# Reading a nanobody interface on a bacterial HEPN domain protein

The surface this nanobody covers on its target, a bacterial HEPN domain-containing protein, is made of a loop and several helical stretches. The loop runs from charged residues into mostly hydrophobic ones, while the helices set acidic side chains among nonpolar ones.

Target sequence: MKKTEKVVELIKVIKRDKVVPLKVHLAFRPIFNIDCYREAVLHRFIDLCEGALTLLKSGNHVAAVVSARAAQESFAVIAYLSFKLEAFEKDHDLAELLNTMHRLSIGWKGDEEFPEMINVLTCIDKVSKTLDPEFRNIYNILSESAHPNYQGVLGAYSTPNHDTKEVVMGISPKSDERLSNLVVTTIQVCALLFEHIQEEFETRMNIALDICIDLHEQGKLSEVFYAK

Starting nanobody: QVQLQESGGGLVQAGGSLRLSCAASGSLDNILYEGWYRQAPGKEREFVATIRVFGRTLYADSVKGRFTISRDNAKNTVYLQMNSLKPEDTAVYYCAVVIRSRRLRGDDYAYWGQGTQVTVSS

Predicted starting complex, target first:
């Protein structure tokens, strides 16, 4: 608990309260929009991390699991975007980068007025492949306890006594230990992974800015983005 | 922490040249944006030119081919060479920089000079 709280406090120091665009040139607008979105997701991630730990301290174990799962999803979105910035560094495909950003930020399933959403499992699986091989397994375990199924209902809130034929309702000491460890481990892993990738993300953003300048000078900066 | 001082403005006839300087005091880490802006009377402040840390440049369409931005890293100074000046270039010229601190707090900081007047007469 205390180590995890300290890592979350460290990340809070990194977040920004405002993003400052000088409106230097329209060529920088794509990267400014990504910077704003990433910062908004980081604020969401921090809030969910703190919320999960507070709920756990209050004995609200399943609510803490729901918050921890949402925090893990938020980290995965940031990591996925970092991967797409790396791909942009290599292929200079601004249209693909912006399509990814739009699908992450405003994508919607089953509504033709919006771009097709990116499945969060795509982001989770990318983290598993590139950063932490257990990341998807943690997500699956969180999901089992977050949904109204066995692990989230009877497995969490009941303890049968086969000798007395009684069923005791509420979080047992064993369920408390299991769910508490799941929440704390999830938040700690995500926070440490964020700390690990933050400098890399900033480097990729700066490279992306320079690539956008190159694309503008080549006449390849899409008129589609400026026309919209 | 960072102070920007413009110099080199003045009165010049159309077709003439001026060189603006922006000297920075302090350390400039992690520059996001650096360059020149201008504001004519009764108009909004507009972008003129920017230079990136590795030398890439961008210009407003209205000054492209006439103005050149450059940097002397040893003097921590950014220059704007203005050639073929027109009466429409008459404005107060500002230099600006946005930096992102890489220490424990990652806030963005914007710094502006006080401005230097450029007047181009017919």
């Amino acid at each position: 608990m205390k180590k995890t709280e300290k890592v979350v406090e460290l990340i809070k120091v990194i977040k920004r309260d405002k993003v400052v665009p000088l409106k230097v040139h329209l060529a920088f607008r794509p990267i400014f929009n990504i910077d704003c979105y990433r910062e908004a997701v980081l604020h969401r991630f921090i809030d969910l991390c703190e919320g999960a730990l507070t709920l756990l301290k209050s004995g609200n174990h399943v609510a803490a699991v729901v918050s921890a799962r949402a925090a893990q999803e938020s980290f995965a979105v940031i990591a996925y975007l970092s991967f797409k910035l790396e791909a942009f560094e290599k292929d200079h495909d601004l249209a693909e980068l912006l399509n990814t950003m739009h699908r992450l930020s405003i994508g919607w399933k089953g509504d033709e007025e919006f771009p097709e959403m990116i499945n969060v499992l795509t982001c989770i699986d990318k983290v598993s492949k590139t950063l932490d091989p257990e990341f998807r397994n943690i997500y699956n375990i969180l999901s089992e306890s977050a949904h109204p199924n066995y692990q989230g209902v009877l497995g969490a809130y009941s303890t049968p006594n086969h000798d007395t034929k009684e069923v005791v309702m509420g979080i047992s000491p064993k369920s408390d230990e299991r769910l508490s460890n799941l929440v704390v481990t999830t938040i700690q892993v995500c926070a440490l992974l964020f700390e690990h990738i933050q400098e890399e993300f900033e480097t990729r953003m700066n490279i992306a800015l320079d690539i956008c300048i190159d694309l503008h000078e080549q006449g390849k900066l899409s008129e589609v983005f400026y026309a919209k | 922490q960072v102070q920007l001082q413009e110099s080199g403005g003045g009165l010049v006839q159309a077709g003439g040249s001026l060189r603006l300087s922006c000297a920075a005091s302090g350390s400039l880490d992690n520059i996001l944006y650096e360059g020149w802006y201008r504001q004519a009377p009764g108009k909004e402040r507009e972008f003129v030119a920017t230079i990136r840390v590795f030398g890439r440049t961008l210009y407003a369409d209205s000054v492209k081919g006439r103005f050149t931005i450059s940097r002397d890293n040893a003097k921590n100074t950014v220059y704007l060479q203005m050639n073929s000046l027109k009466p429409e270039d008459t404005a107060v010229y500002y230099c600006a920089v946005v930096i992102r601190s890489r220490r424990l707090r990652g806030d963005d900081y914007a710094y502006w000079g006080q401005g230097t007047q450029v007047t181009v007469s017919s």

Every structure and outcome here comes from computer prediction, with no laboratory measurement behind it. Residues are numbered sequentially along each chain, without an antibody numbering scheme. Mutations are always in the binder, and each trial is compared with the parent, the best design so far.

## Trial 1: Y33A

Can CDR1 trade a tyrosine for alanine? With Y33A, predicted affinity falls sharply. Y33 rests against the target's L22, V24 and F28, and a methyl group probably cannot cover that hydrophobic patch. The variant cannot be placed reliably, so its contacts are unknown.

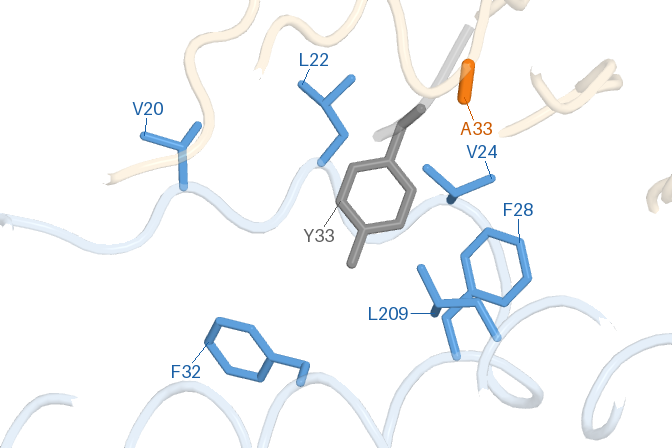
Y33A overlaid on the parent's pose, with the old side chain gray, the new one orange and target residues, including L22, V24 and F28, blue. Each close-up shows one of several predicted models, with close polar atoms joined by dashes; the text counts only contacts that most of the models share.

## Trial 2: D108T

What happens when a CDR3 aspartate becomes threonine? D108T brings a large fall in predicted affinity. D108 forms a salt bridge with target R16 and touches V20, though it also lies near the target's acidic D35. No dependable pose emerges for the variant, but losing the bridge is a plausible cause.

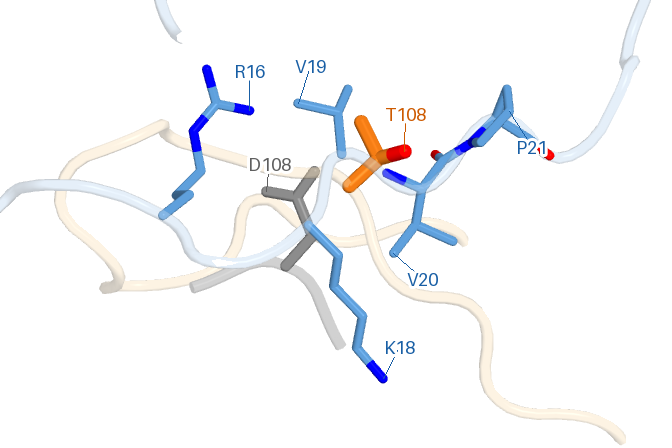
D108T overlaid on the parent's pose, near target R16 and V20.

## Trial 3: R100W

Would tryptophan serve in place of a CDR3 arginine? Predicted affinity falls steeply with R100W. Despite sitting near the target's positive R16, R100 pairs with its D35 and E202. A bulky neutral ring cannot make those salt bridges, which may explain the result, although the variant's placement is uncertain.

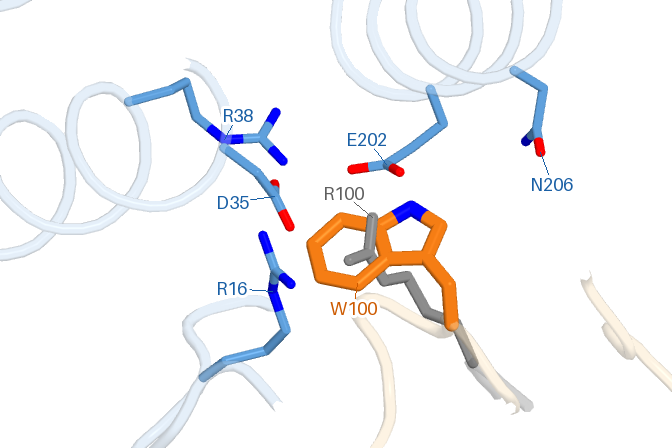
R100W overlaid on the parent's pose, near target R16, D35 and E202.

## Trial 4: R56F

How does phenylalanine fare at position 56 in CDR2? R56F sends predicted affinity far down, and the starting design remains the parent. R56 lies against target I213, forms salt bridges with D210 and D214, and hydrogen-bonds to the D210 backbone. The variant has no trustworthy pose; presumably a nonpolar ring is a poor partner for these acids.

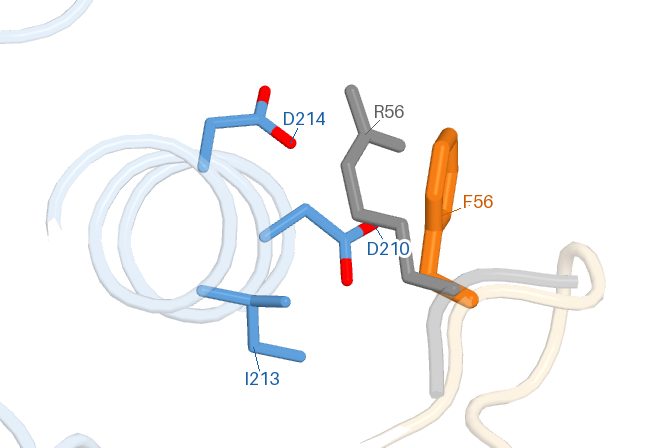
R56F overlaid on the parent's pose, near target D210, I213 and D214.

## Trial 5: V53S

Does it matter if a CDR2 valine becomes serine? Predicted affinity rises, and V53S is carried forward. The valine has no lasting contact with the target, whereas serine hydrogen-bonds to target D210, suggesting that a small polar group suits this spot. Binder Y37 also gains a hydrogen bond to the backbone of target K23.

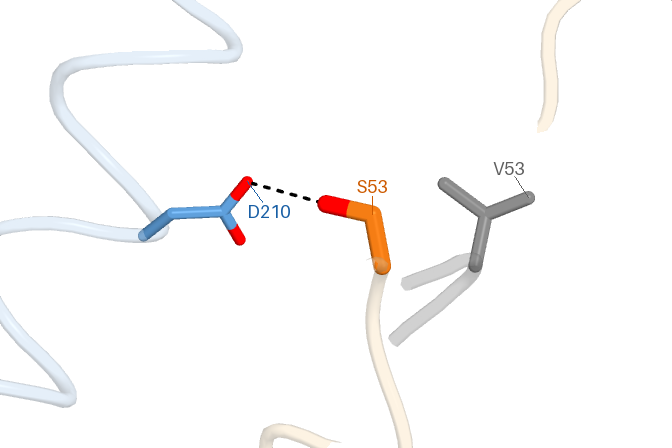
V53S beside target D210.

## Trial 6: F54R, R102Y and D107G

What comes of combining F54R in CDR2 with R102Y and D107G in CDR3? Together they raise predicted affinity, and all three enter the parent.

Position 54 goes from no stable contact to brushing target I207 and D210. Position 102 exchanges a salt bridge with target E199 for nonpolar contact with V13 and I14. Glycine at 107 gives up a hydrogen bond to the backbone of target D17 and only grazes R16 and K18, but it removes a negative charge from beside D17. Less repulsion and new packing could both help, though their shares cannot be separated.

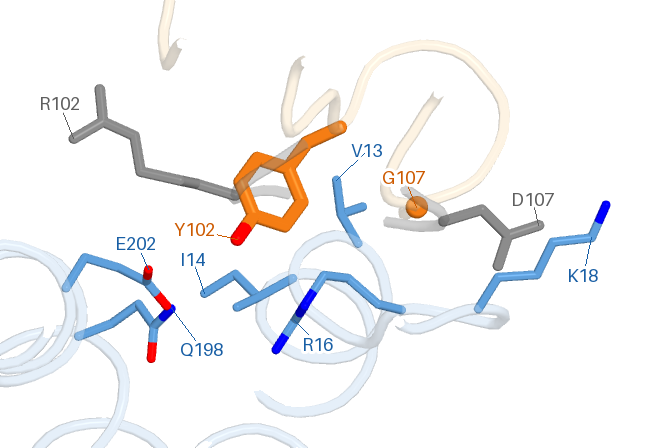
R102Y and D107G, with the old binder overlaid on the new pose, near target V13, I14, R16 and K18.

## Trial 7: R52T

Can a short threonine replace the arginine at 52 in CDR2? R52T lifts predicted affinity and is kept. Arginine hydrogen-bonds to target N206, leans on L209 and I213, and forms a salt bridge with D210. Threonine keeps the L209 contact and hydrogen-bonds to D210.

Nearby, binder R54 settles against target N206 and I207, while binder R56 loses its bond to the D210 backbone and its packing with D214. The smaller residue may leave room for CDR2 to fit better overall.

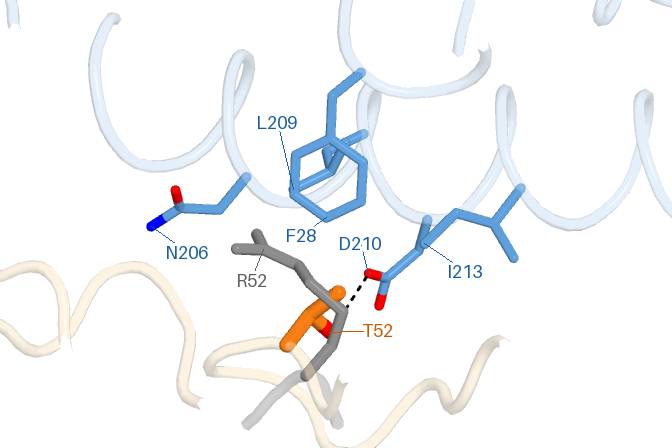
R52T among target N206, L209, D210 and I213.

## Trial 8: R56K and Y109E

What if R56K in CDR2 comes with Y109E in CDR3? Predicted affinity falls, so the pair is set aside. Like arginine, K56 touches target D210 and I213 and pairs with D214. Position 109 only skims target V20 before and after. These contacts do not explain the loss.

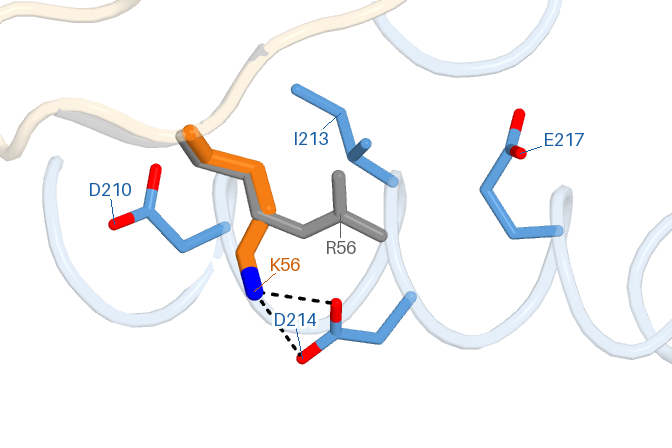
R56K near target D210, I213 and D214.

## Trial 9: R56K

And R56K alone? Predicted affinity holds about level, and the parent stays. Lysine reproduces arginine's contacts with target D210, I213 and D214, so either long, positive side chain seems adequate. The comparison points to Y109E as the costly mutation in the previous trial.

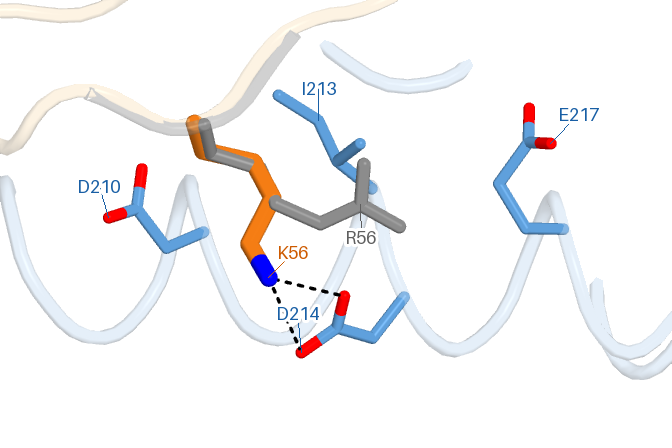
R56K with target D210, I213, D214 and E217.

## Trial 10: R56K and R103G

How does R56K do alongside R103G in CDR3? This pair raises predicted affinity, and both mutations are carried forward. Position 56 keeps its contacts. R103 has no consistent partner, but G103 makes a main-chain hydrogen bond with the backbone of target V13.

Elsewhere, binder Y33 gains target F32, V98 gains P21 and Y37 regains the K23 backbone, while binder D108 loses V20. Since R56K alone is neutral, the gain probably comes from glycine, whose flexibility may let the backbones meet.

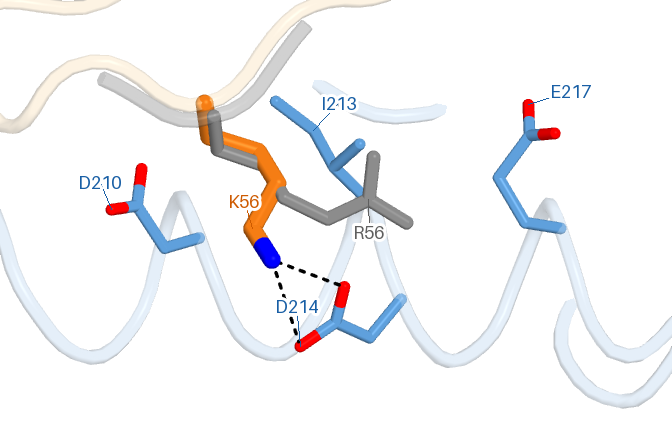
R56K beside target D210, I213 and D214.

## Trial 11: L58I

Does the branching of a CDR2 leucine matter? L58I leaves predicted affinity essentially unchanged and is not adopted. Both isomers sit against target H25 and I213. Isoleucine also reaches H216, and binder R54 picks up target D210, but the added contacts bring no evident benefit.

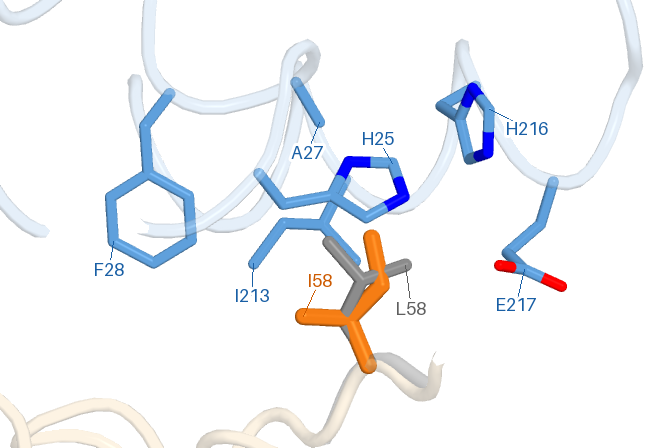
L58I near target H25, I213 and H216.

## Trial 12: D108K

What does reversing the charge at 108 in CDR3 do? Predicted affinity falls a long way with D108K. In this parent, D108 pairs with target R16, touches P21 and shares a backbone hydrogen bond with K18. Lysine holds none of these, and binder Y33, Y37 and T50 lose contacts as a few others form. Repulsion from R16 plausibly outweighs any attraction to target D35.

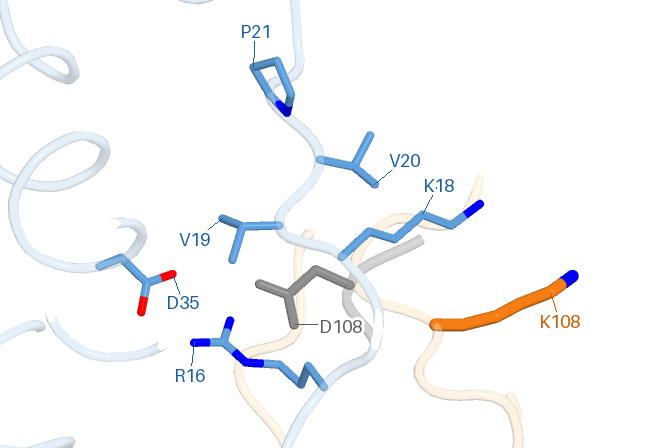
D108K near target R16, K18, P21 and D35.

## Trial 13: L104G and Y109E

Where do L104G and Y109E, both in CDR3, take the design? Predicted affinity falls, and neither is kept. Position 104 loses a faint contact with target D17. E109 stays against target K18 and adds a salt bridge to it, yet binder V98, D108 and A110 all lose target P21. The new bridge and scattered gains elsewhere apparently fail to make up for that packing.

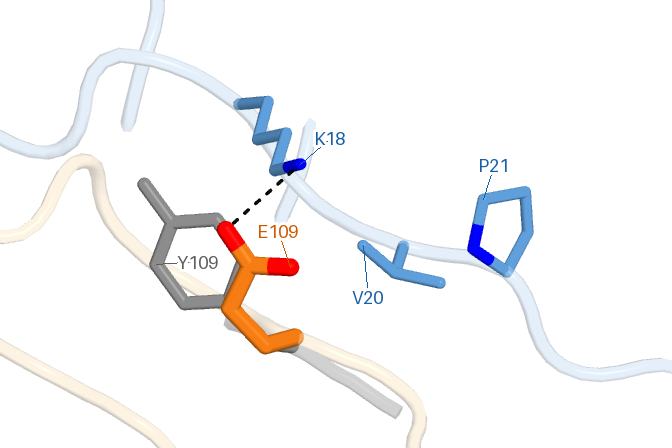
Y109E near target K18, V20 and P21.

## Trial 14: D108N

Can asparagine, similar in shape but neutral, stand in for D108? D108N lowers predicted affinity greatly. The amide keeps the backbone bond with target K18 and hydrogen-bonds to R16 and D35, but the salt bridge and the P21 contact are gone. Taken with the threonine and lysine results, this suggests that the negative charge itself matters.

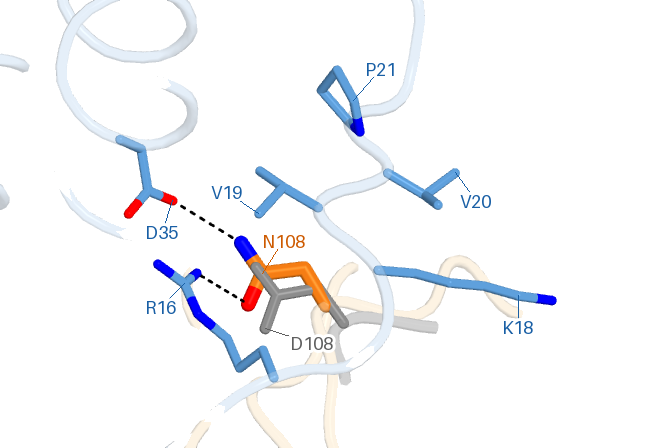
D108N among target R16, K18, V19 and D35.

## Trial 15: Y33F

Does the CDR1 tyrosine need its hydroxyl? Predicted affinity falls with Y33F, so tyrosine stays. The ring still meets target V24 and F28 but trades F32 for L22. Binder Y37 loses target L22 and K23, and V98 loses P21. No hydrogen bond from the hydroxyl to the target is seen, so its role may be to position the ring.

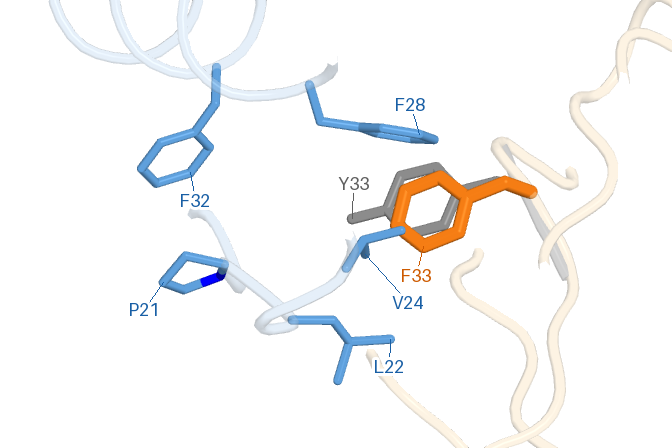
Y33F near target L22, V24, F28 and F32.

## Trial 16: Y33P and Y109E

What follows from Y33P in CDR1 together with Y109E in CDR3? The pair lowers predicted affinity, leaving the parent in place. Proline gives up the contacts with target V24, F28 and F32, and binder F47 and T50 also lose V24. E109 again forms a salt bridge with target K18. Uncovering the hydrophobic patch is a likely cost, but either mutation could contribute.

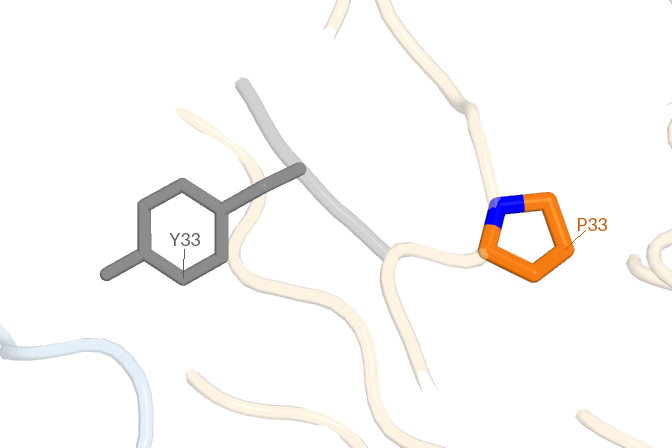
Y33P with the old binder overlaid on the new pose, and no target residue near enough to draw.

## The resulting design

The best design is the one from trial 10, carrying R52T, V53S, F54R, R56K, R102Y, R103G and D107G. Its predicted affinity is far above that of the start, and its interface is modelled with confidence.

Final sequence: QVQLQESGGGLVQAGGSLRLSCAASGSLDNILYEGWYRQAPGKEREFVATITSRGKTLYADSVKGRFTISRDNAKNTVYLQMNSLKPEDTAVYYCAVVIRSYGLRGGDYAYWGQGTQVTVSS

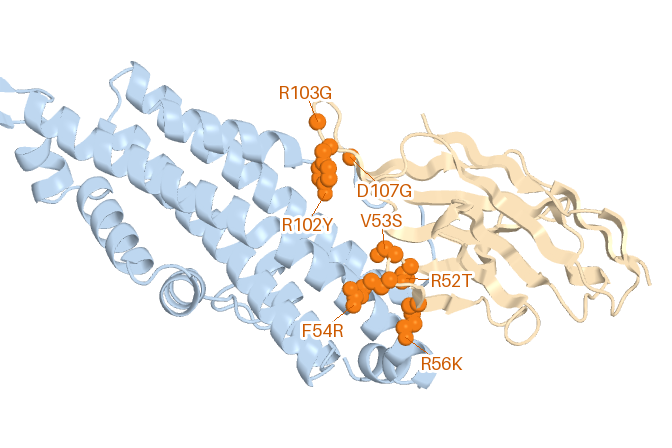
The whole final complex, with the target pale blue, the binder pale orange and side chains that differ from the start as orange spheres.

## What does this target want from a binder?

The predictions favor a hydrophobic cover over target P21, L22, V24, F28 and F32, provided by tyrosine at binder position 33 with support from Y37, F47, T50, V98 and W112. Around it they favor matched charges: aspartate at 108 for target R16, arginine at 100 for target D35 and E202, and arginine or lysine at 56 for target D214.

Small hydroxyl-bearing residues suit binder positions 52 and 53 near target D210, although only T52 holds that hydrogen bond in the final model. Glycine suits 103, and either leucine or isoleucine serves at 58. Binder R54, Y102 and G107 are supported only as a group.

The predictions argue against neutralizing or reversing the charge at 108, putting aromatic rings in place of the positive residues at 56 or 100, and trimming Y33. Glutamate at 109 also appears only in designs of lower predicted affinity, even when it adds a salt bridge.